Nanobody variants against a transposon-transfer assisting protein from Bacillota

The surface covered by the nanobody on this Bacillota transposon-transfer assisting protein was formed by helices and neighboring loops, and it mixed hydrophobic side chains with several acidic ones.

Target sequence: MNNVPFTIEEENLICIYHKHDRRRTIAAISDALPDMDADMRPLAEQTIHKLHNITDAAFEETQFTMTLSDAE

Starting nanobody sequence: EVQLLESGGGEVQPGGSLRLSCAASGFTLSISIVSWYRQAPGKQREWVSTIFFSGRTLYAESVKGRFTISRDNAKNTLYLQMSSLRAEDTAVYYCAKARGLSDDVRDEENYAYWGQGTLVTVKP

In silico complex, binder last:
């Protein structure tokens, strides 16, 4: 399956670390892993896994949106 | 290991000001949802204010216009500037780090890590 949906939390994480292309975004999240706590690391690892399982074209077509809970 | 350490509490006259600090380690504030809570004696712990990873801020209605949440990303430190303090602001103030990036910030069950608290006493 080449098209894996991202959760709201995964999209927020991608928005925080977005570097224009898929591979650089994966690298940015991966470089941040040592600074993450035990609750954030599984989220980041799952996000990296999903990013590895889509194509560069699918990444570029995706409009990642930051969604803030209780903000609106 | 995640740690949160509050400081800056003390006694103050009504109408006075205090700045609380929360030194964080084991995680990065700027990519997190972090909040201040408070607990008055004999009462439930209540949400005071949140700052999101985006920098957006939220406040409980009872503190709007009087309290300001902020952070210093270089020091990994969260602040609460309190002004126009009232007797009902007397409480132990806690900082807390949310478990995730999209949880309901007013639900304390969504916070995985808590400081030990700092006492603020507003004299009658």
């Amino acid at each position: 399956m080449n098209n894996v949906p991202f959760t709201i939390e995964e999209e927020n994480l991608i928005c925080i670390y977005h570097k224009h292309d898929r591979r650089r975004t994966i690298a940015a999240i991966s470089d941040a892993l040592p600074d993450m706590d035990a609750d954030m690391r599984p989220l980041a690892e799952q996000t990296i896994h999903k990013l590895h399982n889509i194509t560069d074209a699918a990444f570029e077509e995706t409009q990642f949106t930051m969604t803030l809970s209780d903000a609106e | 290991e995640v740690q949160l350490l509050e400081s800056g509490g003390g006694e103050v006259q009504p109408g006075g000001s205090l700045r609380l600090s929360c030194a964080a380690s084991g995680f990065t504030l700027s990519i997190s949802i972090v909040s201040w809570y408070r607990q008055a004696p004999g009462k439930q712990r209540e949400w005071v204010s949140t700052i999101f990873f985006s920098g957006r801020t939220l406040y409980a209605e009872s503190v709007k216009g009087r309290f300001t949440i902020s952070r210093d990303n270089a020091k990994n430190t969260l602040y609460l500037q309190m002004s126009s303090l009232r007797a009902e602001d007397t409480a132990v103030y806690y900082c807390a780090k949310a478990r995730g990036l999209s949880d309901d910030v007013r639900d304390e069950e969504n916070y995985a890590y808590w400081g030990q608290g700092t006492l603020v006493t507003v004299k009658p």

All structures and effects on binding described here were predicted by computation, and none was measured experimentally. Residues are numbered sequentially along each chain, without an antibody numbering scheme. Each round was made from, and compared with, the reference, meaning the best design up to that point.

Round 1 tested I31T+S102F, and predicted binding was much weaker. In the starting design, I31 of CDR1 lay against target Y17 and M36, while S102 of CDR3 only grazed target I8, E9, N12 and S69. The variant could not be placed reliably on the target. A phenyl ring may have been too large for the space around the serine, but the effects of the two mutations were not separated. Neither was kept.

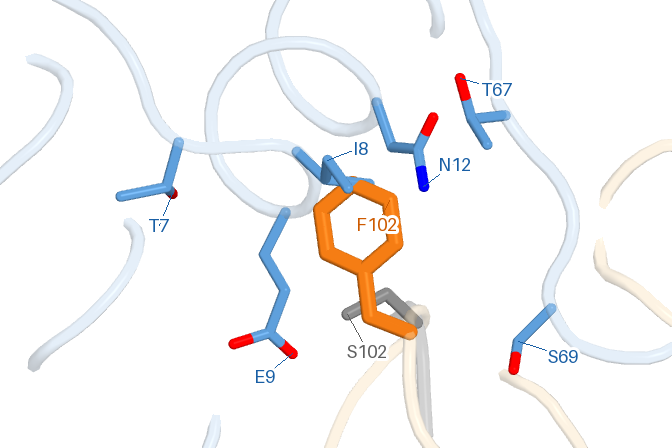
S102F overlaid on the reference pose, with the old side chain in gray, the new one in orange and target residues, including I8, E9, N12 and S69, in blue. These views use one predicted model apiece and draw its polar contacts as dashes; some don't hold up in repeat predictions, and the text doesn't count them.

In round 2, F53P was disfavored by the calculation. F53 of CDR2 had rested against target N12, I16, M66 and L68, bridging a helix and a loop, and no dependable binding mode emerged without it. Proline probably gave up much of that packing and may also have distorted the CDR2 backbone.

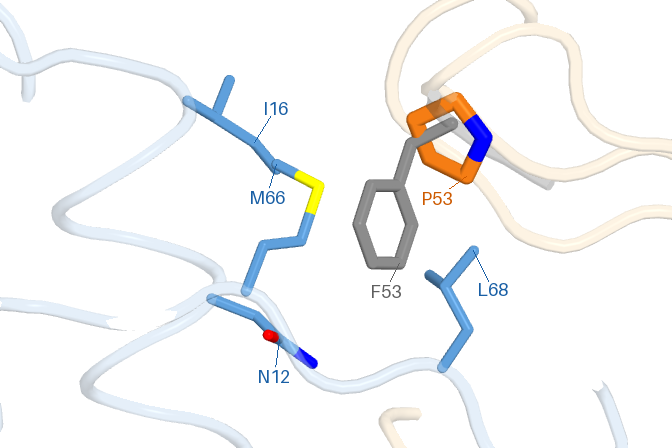
F53P overlaid on the reference pose, with target N12, I16, M66 and L68.

T28D, in round 3, was expected to hurt binding. T28 of CDR1 had made only marginal contact with target D35, and the position of the mutant on the target was uncertain. Repulsion between the new carboxylate and D35 is a plausible cause.

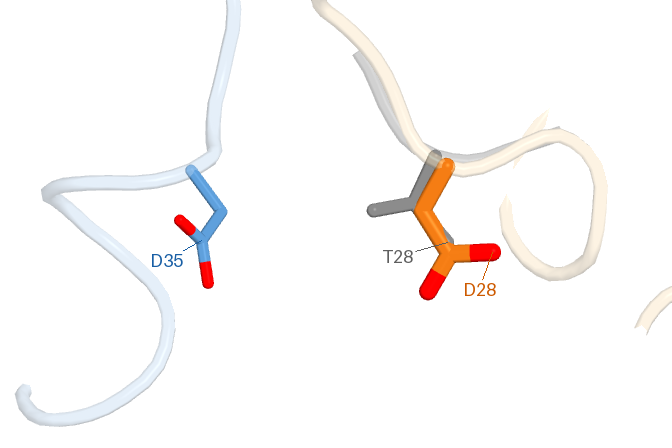
T28D beside target D35.

Round 4 combined R99N+D103S in CDR3, which was predicted to be severely damaging. R99 had formed a salt bridge with target D39, while D103 had made a backbone hydrogen bond to target S69 and sat near the like charge of target E9. No trustworthy complex was obtained. Loss of the arginine may have outweighed any relief of repulsion, although neither mutation was tested alone.

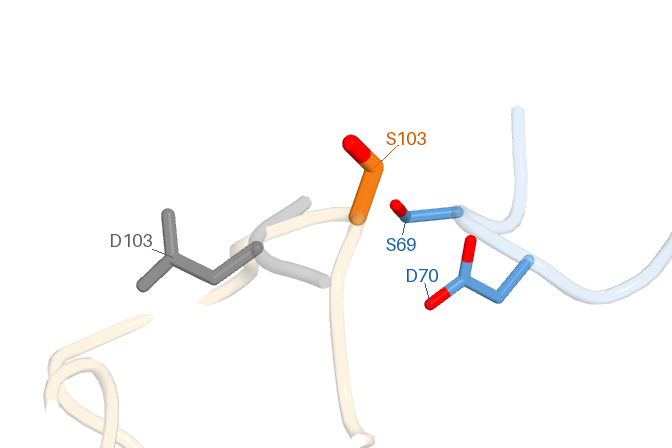
D103S overlaid on the reference pose, with target S69 and D70.

In round 5, R99Y underperformed by a wide margin in silico. Tyrosine could not reproduce the charge pairing between binder R99 and target D39, and the variant had no well-defined placement. Together with round 4, this suggested that a long, positively charged side chain suited this acidic loop.

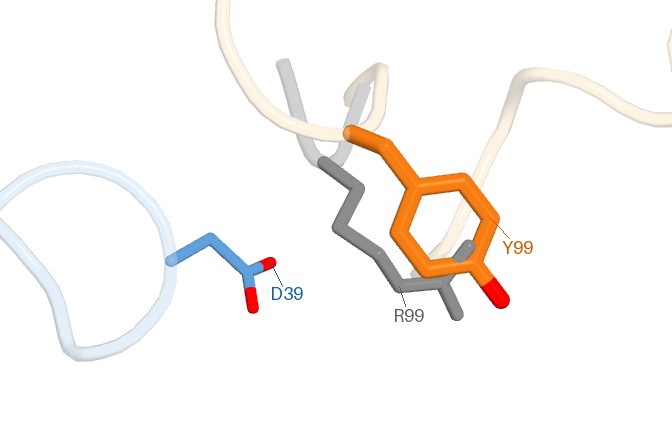
R99Y beside target D39.

Round 6 introduced I31W, which the calculation strongly disfavored. The isoleucine had fitted against target Y17 and M36, whereas contacts for the tryptophan could not be assigned with confidence. The much larger indole ring may have overfilled the space between CDR1 and the target.

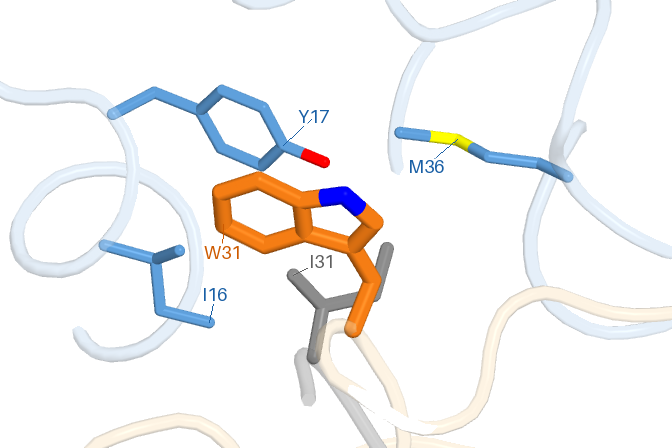
I31W with target I16, Y17 and M36.

With F53P+D104S in round 7, predicted binding was weaker. The pair removed the binder ring that had contacted target N12, I16, M66 and L68, along with a CDR3 aspartate that merely brushed target S69. The resulting complex was uncertain. Because F53P alone had fared similarly, the round said little about D104S.

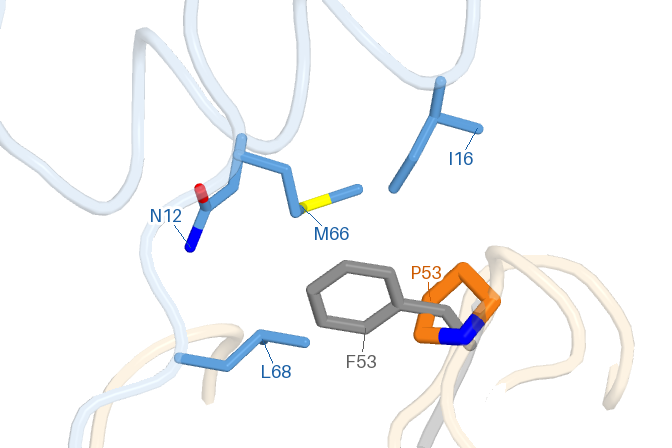
F53P with target N12, I16, M66 and L68.

F52M, tested in round 8, was predicted to be damaging. F52 of CDR2 had leaned on target L68, and the methionine variant yielded no reliable arrangement of the two chains. A flexible hydrophobic chain was apparently a poor substitute for a flat, rigid ring. The starting design remained the reference.

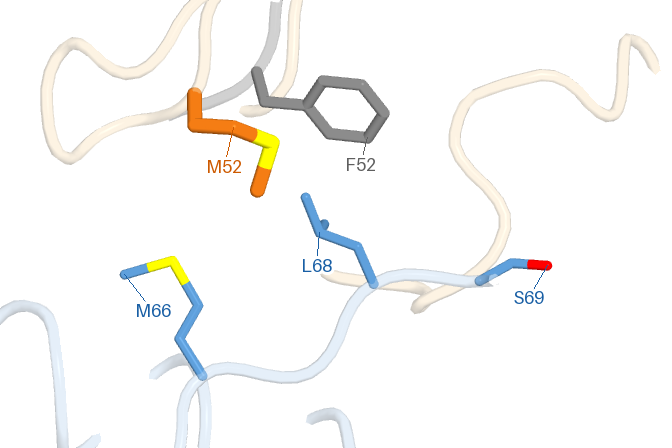
F52M with target M66, L68 and S69.

F52Y, tested in round 9, was predicted to be advantageous and was carried forward. The tyrosine preserved the contact with target L68, while binder I31 exchanged its contact with target M36 for one with I16. Tyrosine retains the aromatic ring and adds a hydroxyl, which may have suited the polar loop residues next to L68. No new hydrogen bond appeared in this round, however, so the contacts did not fully explain the gain.

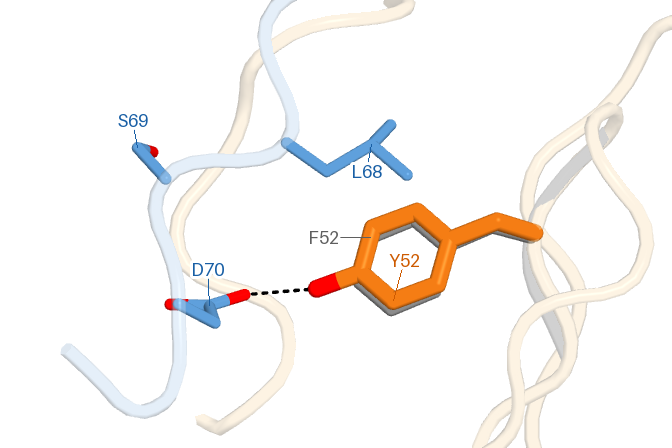
F52Y with target L68, S69 and D70.

Round 10 added F53R to the new reference, a mutation expected to hurt binding greatly. The phenylalanine had occupied the largely nonpolar patch formed by target N12, I16, M66 and L68, and the arginine variant could not be positioned with any certainty. Although the target was acidic overall, this patch offered no carboxylate to compensate a buried charge. As with proline, loss of aromatic packing probably contributed.

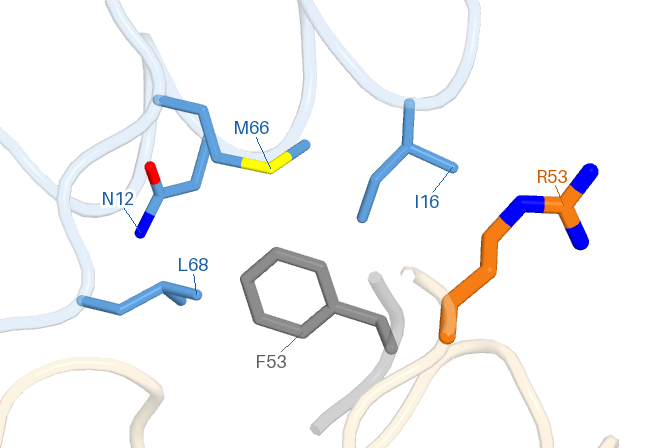
F53R overlaid on the reference pose, with target N12, I16, M66 and L68.

In round 11, L101N made predicted binding far weaker. L101 of CDR3 had nestled among target N12, L13, M40 and L43 and formed backbone hydrogen bonds to E9 and N12. No credible binding mode was found for the mutant. Asparagine is not much smaller than leucine but is polar, so the result pointed to L101 as a hydrophobic anchor.

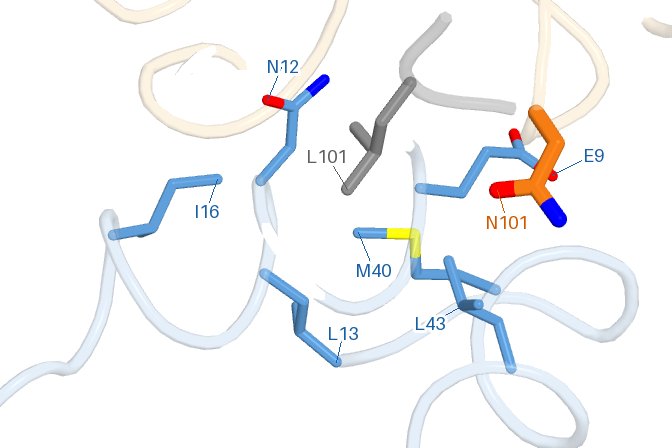
L101N overlaid on the reference pose, with target E9, N12, L13, I16, M40 and L43.

Round 12 tested D104S alone, and it outperformed the reference by a wide margin in silico. Binder D104 had held no consistent contact with the target, whereas S104 formed a hydrogen bond to target D70. Binder Y52 also gained contact with target A71. Replacing a carboxylate with a small hydroxyl probably let CDR3 approach an acidic residue that had repelled it. In round 7, any such benefit may have been masked by F53P. The reference now carried F52Y+D104S.

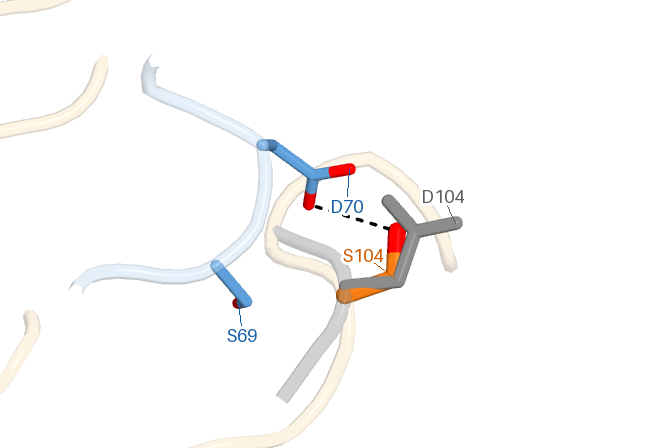
D104S with target S69 and D70.

S54R, in round 13, was heavily disfavored by the calculation. S54 of CDR2 had lain at the fringe of target M66 and L68, while the arginine pressed against M66 and hydrogen-bonded to the backbone of target C15. Elsewhere, binder V2 and F27 gained contact with target D37, and binder I31 with target M36. However, binder R99 lost its salt bridge to target D39, and binder Y113 its packing against D37. The long side chain may have shifted the nanobody, trading valuable interactions for lesser ones, and it was not retained.

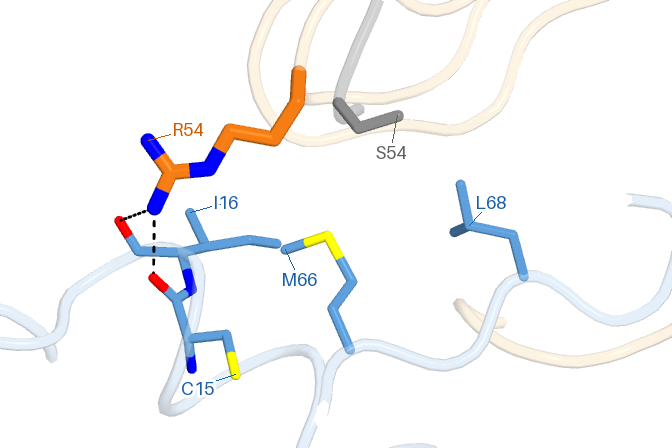
S54R with target C15, I16, M66 and L68.

Round 14 examined L101I, which underperformed in silico. The isoleucine kept the backbone hydrogen bonds and packing partners of the leucine and added contact with target E9. Binder I31 regained target M36, and binder D103 no longer sat close to E9, but the salt bridge from binder R99 to target D39 was lost, as was the contact of binder S102 with target I8. Branching nearer the backbone may have changed how CDR3 was seated, even though the local contacts looked similar. Leucine was kept.

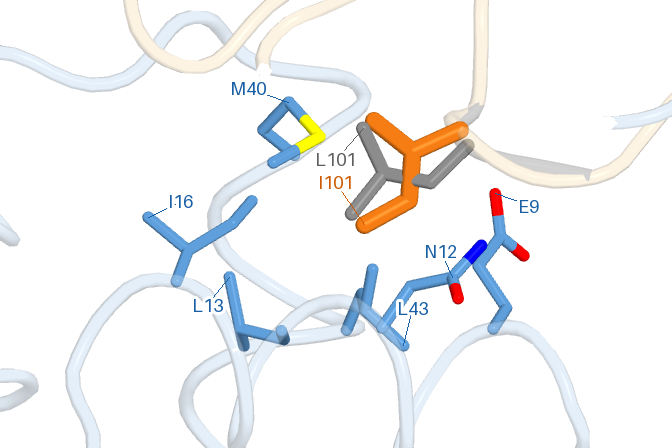
L101I with target E9, N12, L13, I16, M40 and L43.

In round 15, I31T+R106M was expected to help binding, and both mutations entered the reference. T31 touched target I16 and Y17, as the isoleucine had. In CDR3, R106 had scarcely reached target D70, whereas M106 lay against it. Binder L101 gained contacts with target E9 and I16, binder D103 was no longer near the like charge of E9, and binder S102 lost contact with target I8. A better-seated CDR3 could account for the gain, but neither mutation could be credited individually. The acceptance of threonine here suggested that S102F had been the main liability in round 1, although the backgrounds differed.

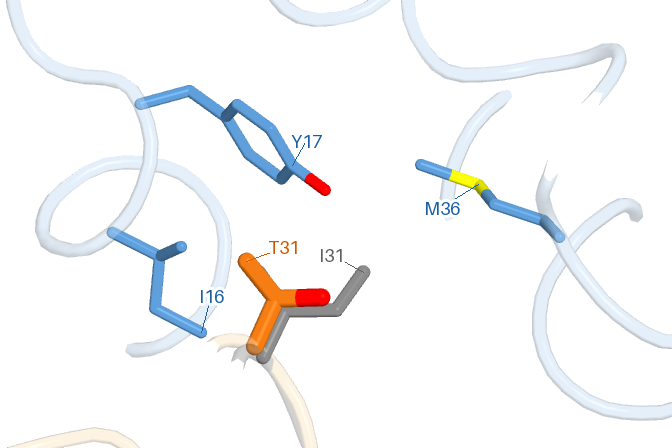
I31T with target I16, Y17 and M36.

Round 16 introduced L58Y, which was predicted to be highly damaging and was not kept. L58 of CDR2 had rested on target D70. The tyrosine instead contacted target S69 and A71 and formed a hydrogen bond to the S69 backbone. Target A71 exchanged binder Y52 and R56 for W47 and M106, while binder S102 lost target E9 and binder V2 gained target D37. The larger ring probably displaced the target loop from its place against CDR2, at a cost that the new hydrogen bond did not repay.

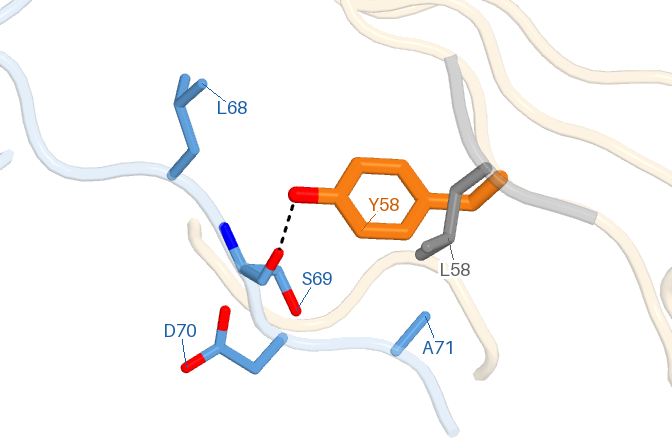
L58Y with target L68, S69, D70 and A71.

The best design overall was that of round 15, carrying I31T+F52Y+D104S+R106M. Its predicted binding was much stronger than that of the starting design, and its interface was modelled with confidence.

Final nanobody sequence: EVQLLESGGGEVQPGGSLRLSCAASGFTLSTSIVSWYRQAPGKQREWVSTIYFSGRTLYAESVKGRFTISRDNAKNTLYLQMSSLRAEDTAVYYCAKARGLSDSVMDEENYAYWGQGTLVTVKP

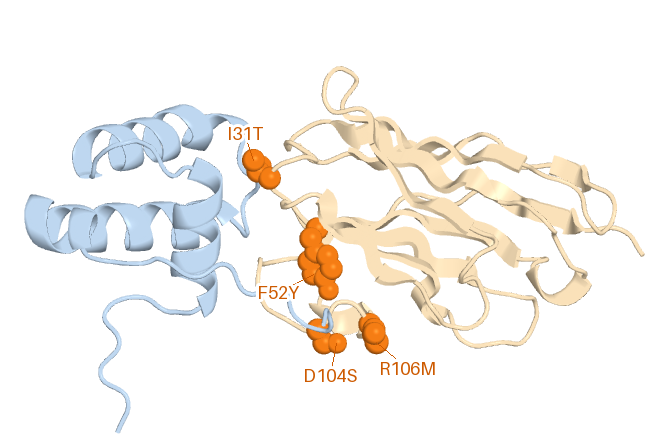
The whole final complex, with the target in pale blue, the nanobody in pale orange and the side chains that differ from the start as orange spheres.

Taken together, the predictions favored a binder built on two hydrophobic anchors. One was leucine at 101, set among target L13, I16, M40 and L43 and secured by backbone hydrogen bonds to E9 and N12. The other was phenylalanine at 53, against target N12, I16, M66 and L68. Beside them, the calculation preferred an aromatic residue at binder position 52, best of all tyrosine, which in the final model contacted target L68 and A71 and hydrogen-bonded to the S69 backbone. A compact side chain at 31, threonine or isoleucine, was tolerated next to target I16 and Y17.

Around these anchors, the predictions favored complementing the target's acids. Binder K97, R99 and Y113 faced target D37 and D39, although R99 showed only packing against D39 in the final model. Target D70 was best met by a small, neutral hydrogen-bond donor at binder position 104, with L58, V105 and M106 alongside. The calculation disfavored acidic side chains at binder positions 28 and 104, replacement of R99 or either anchor, and added bulk at 31, 54, 58 and probably 102, even where the larger residue made new contacts of its own.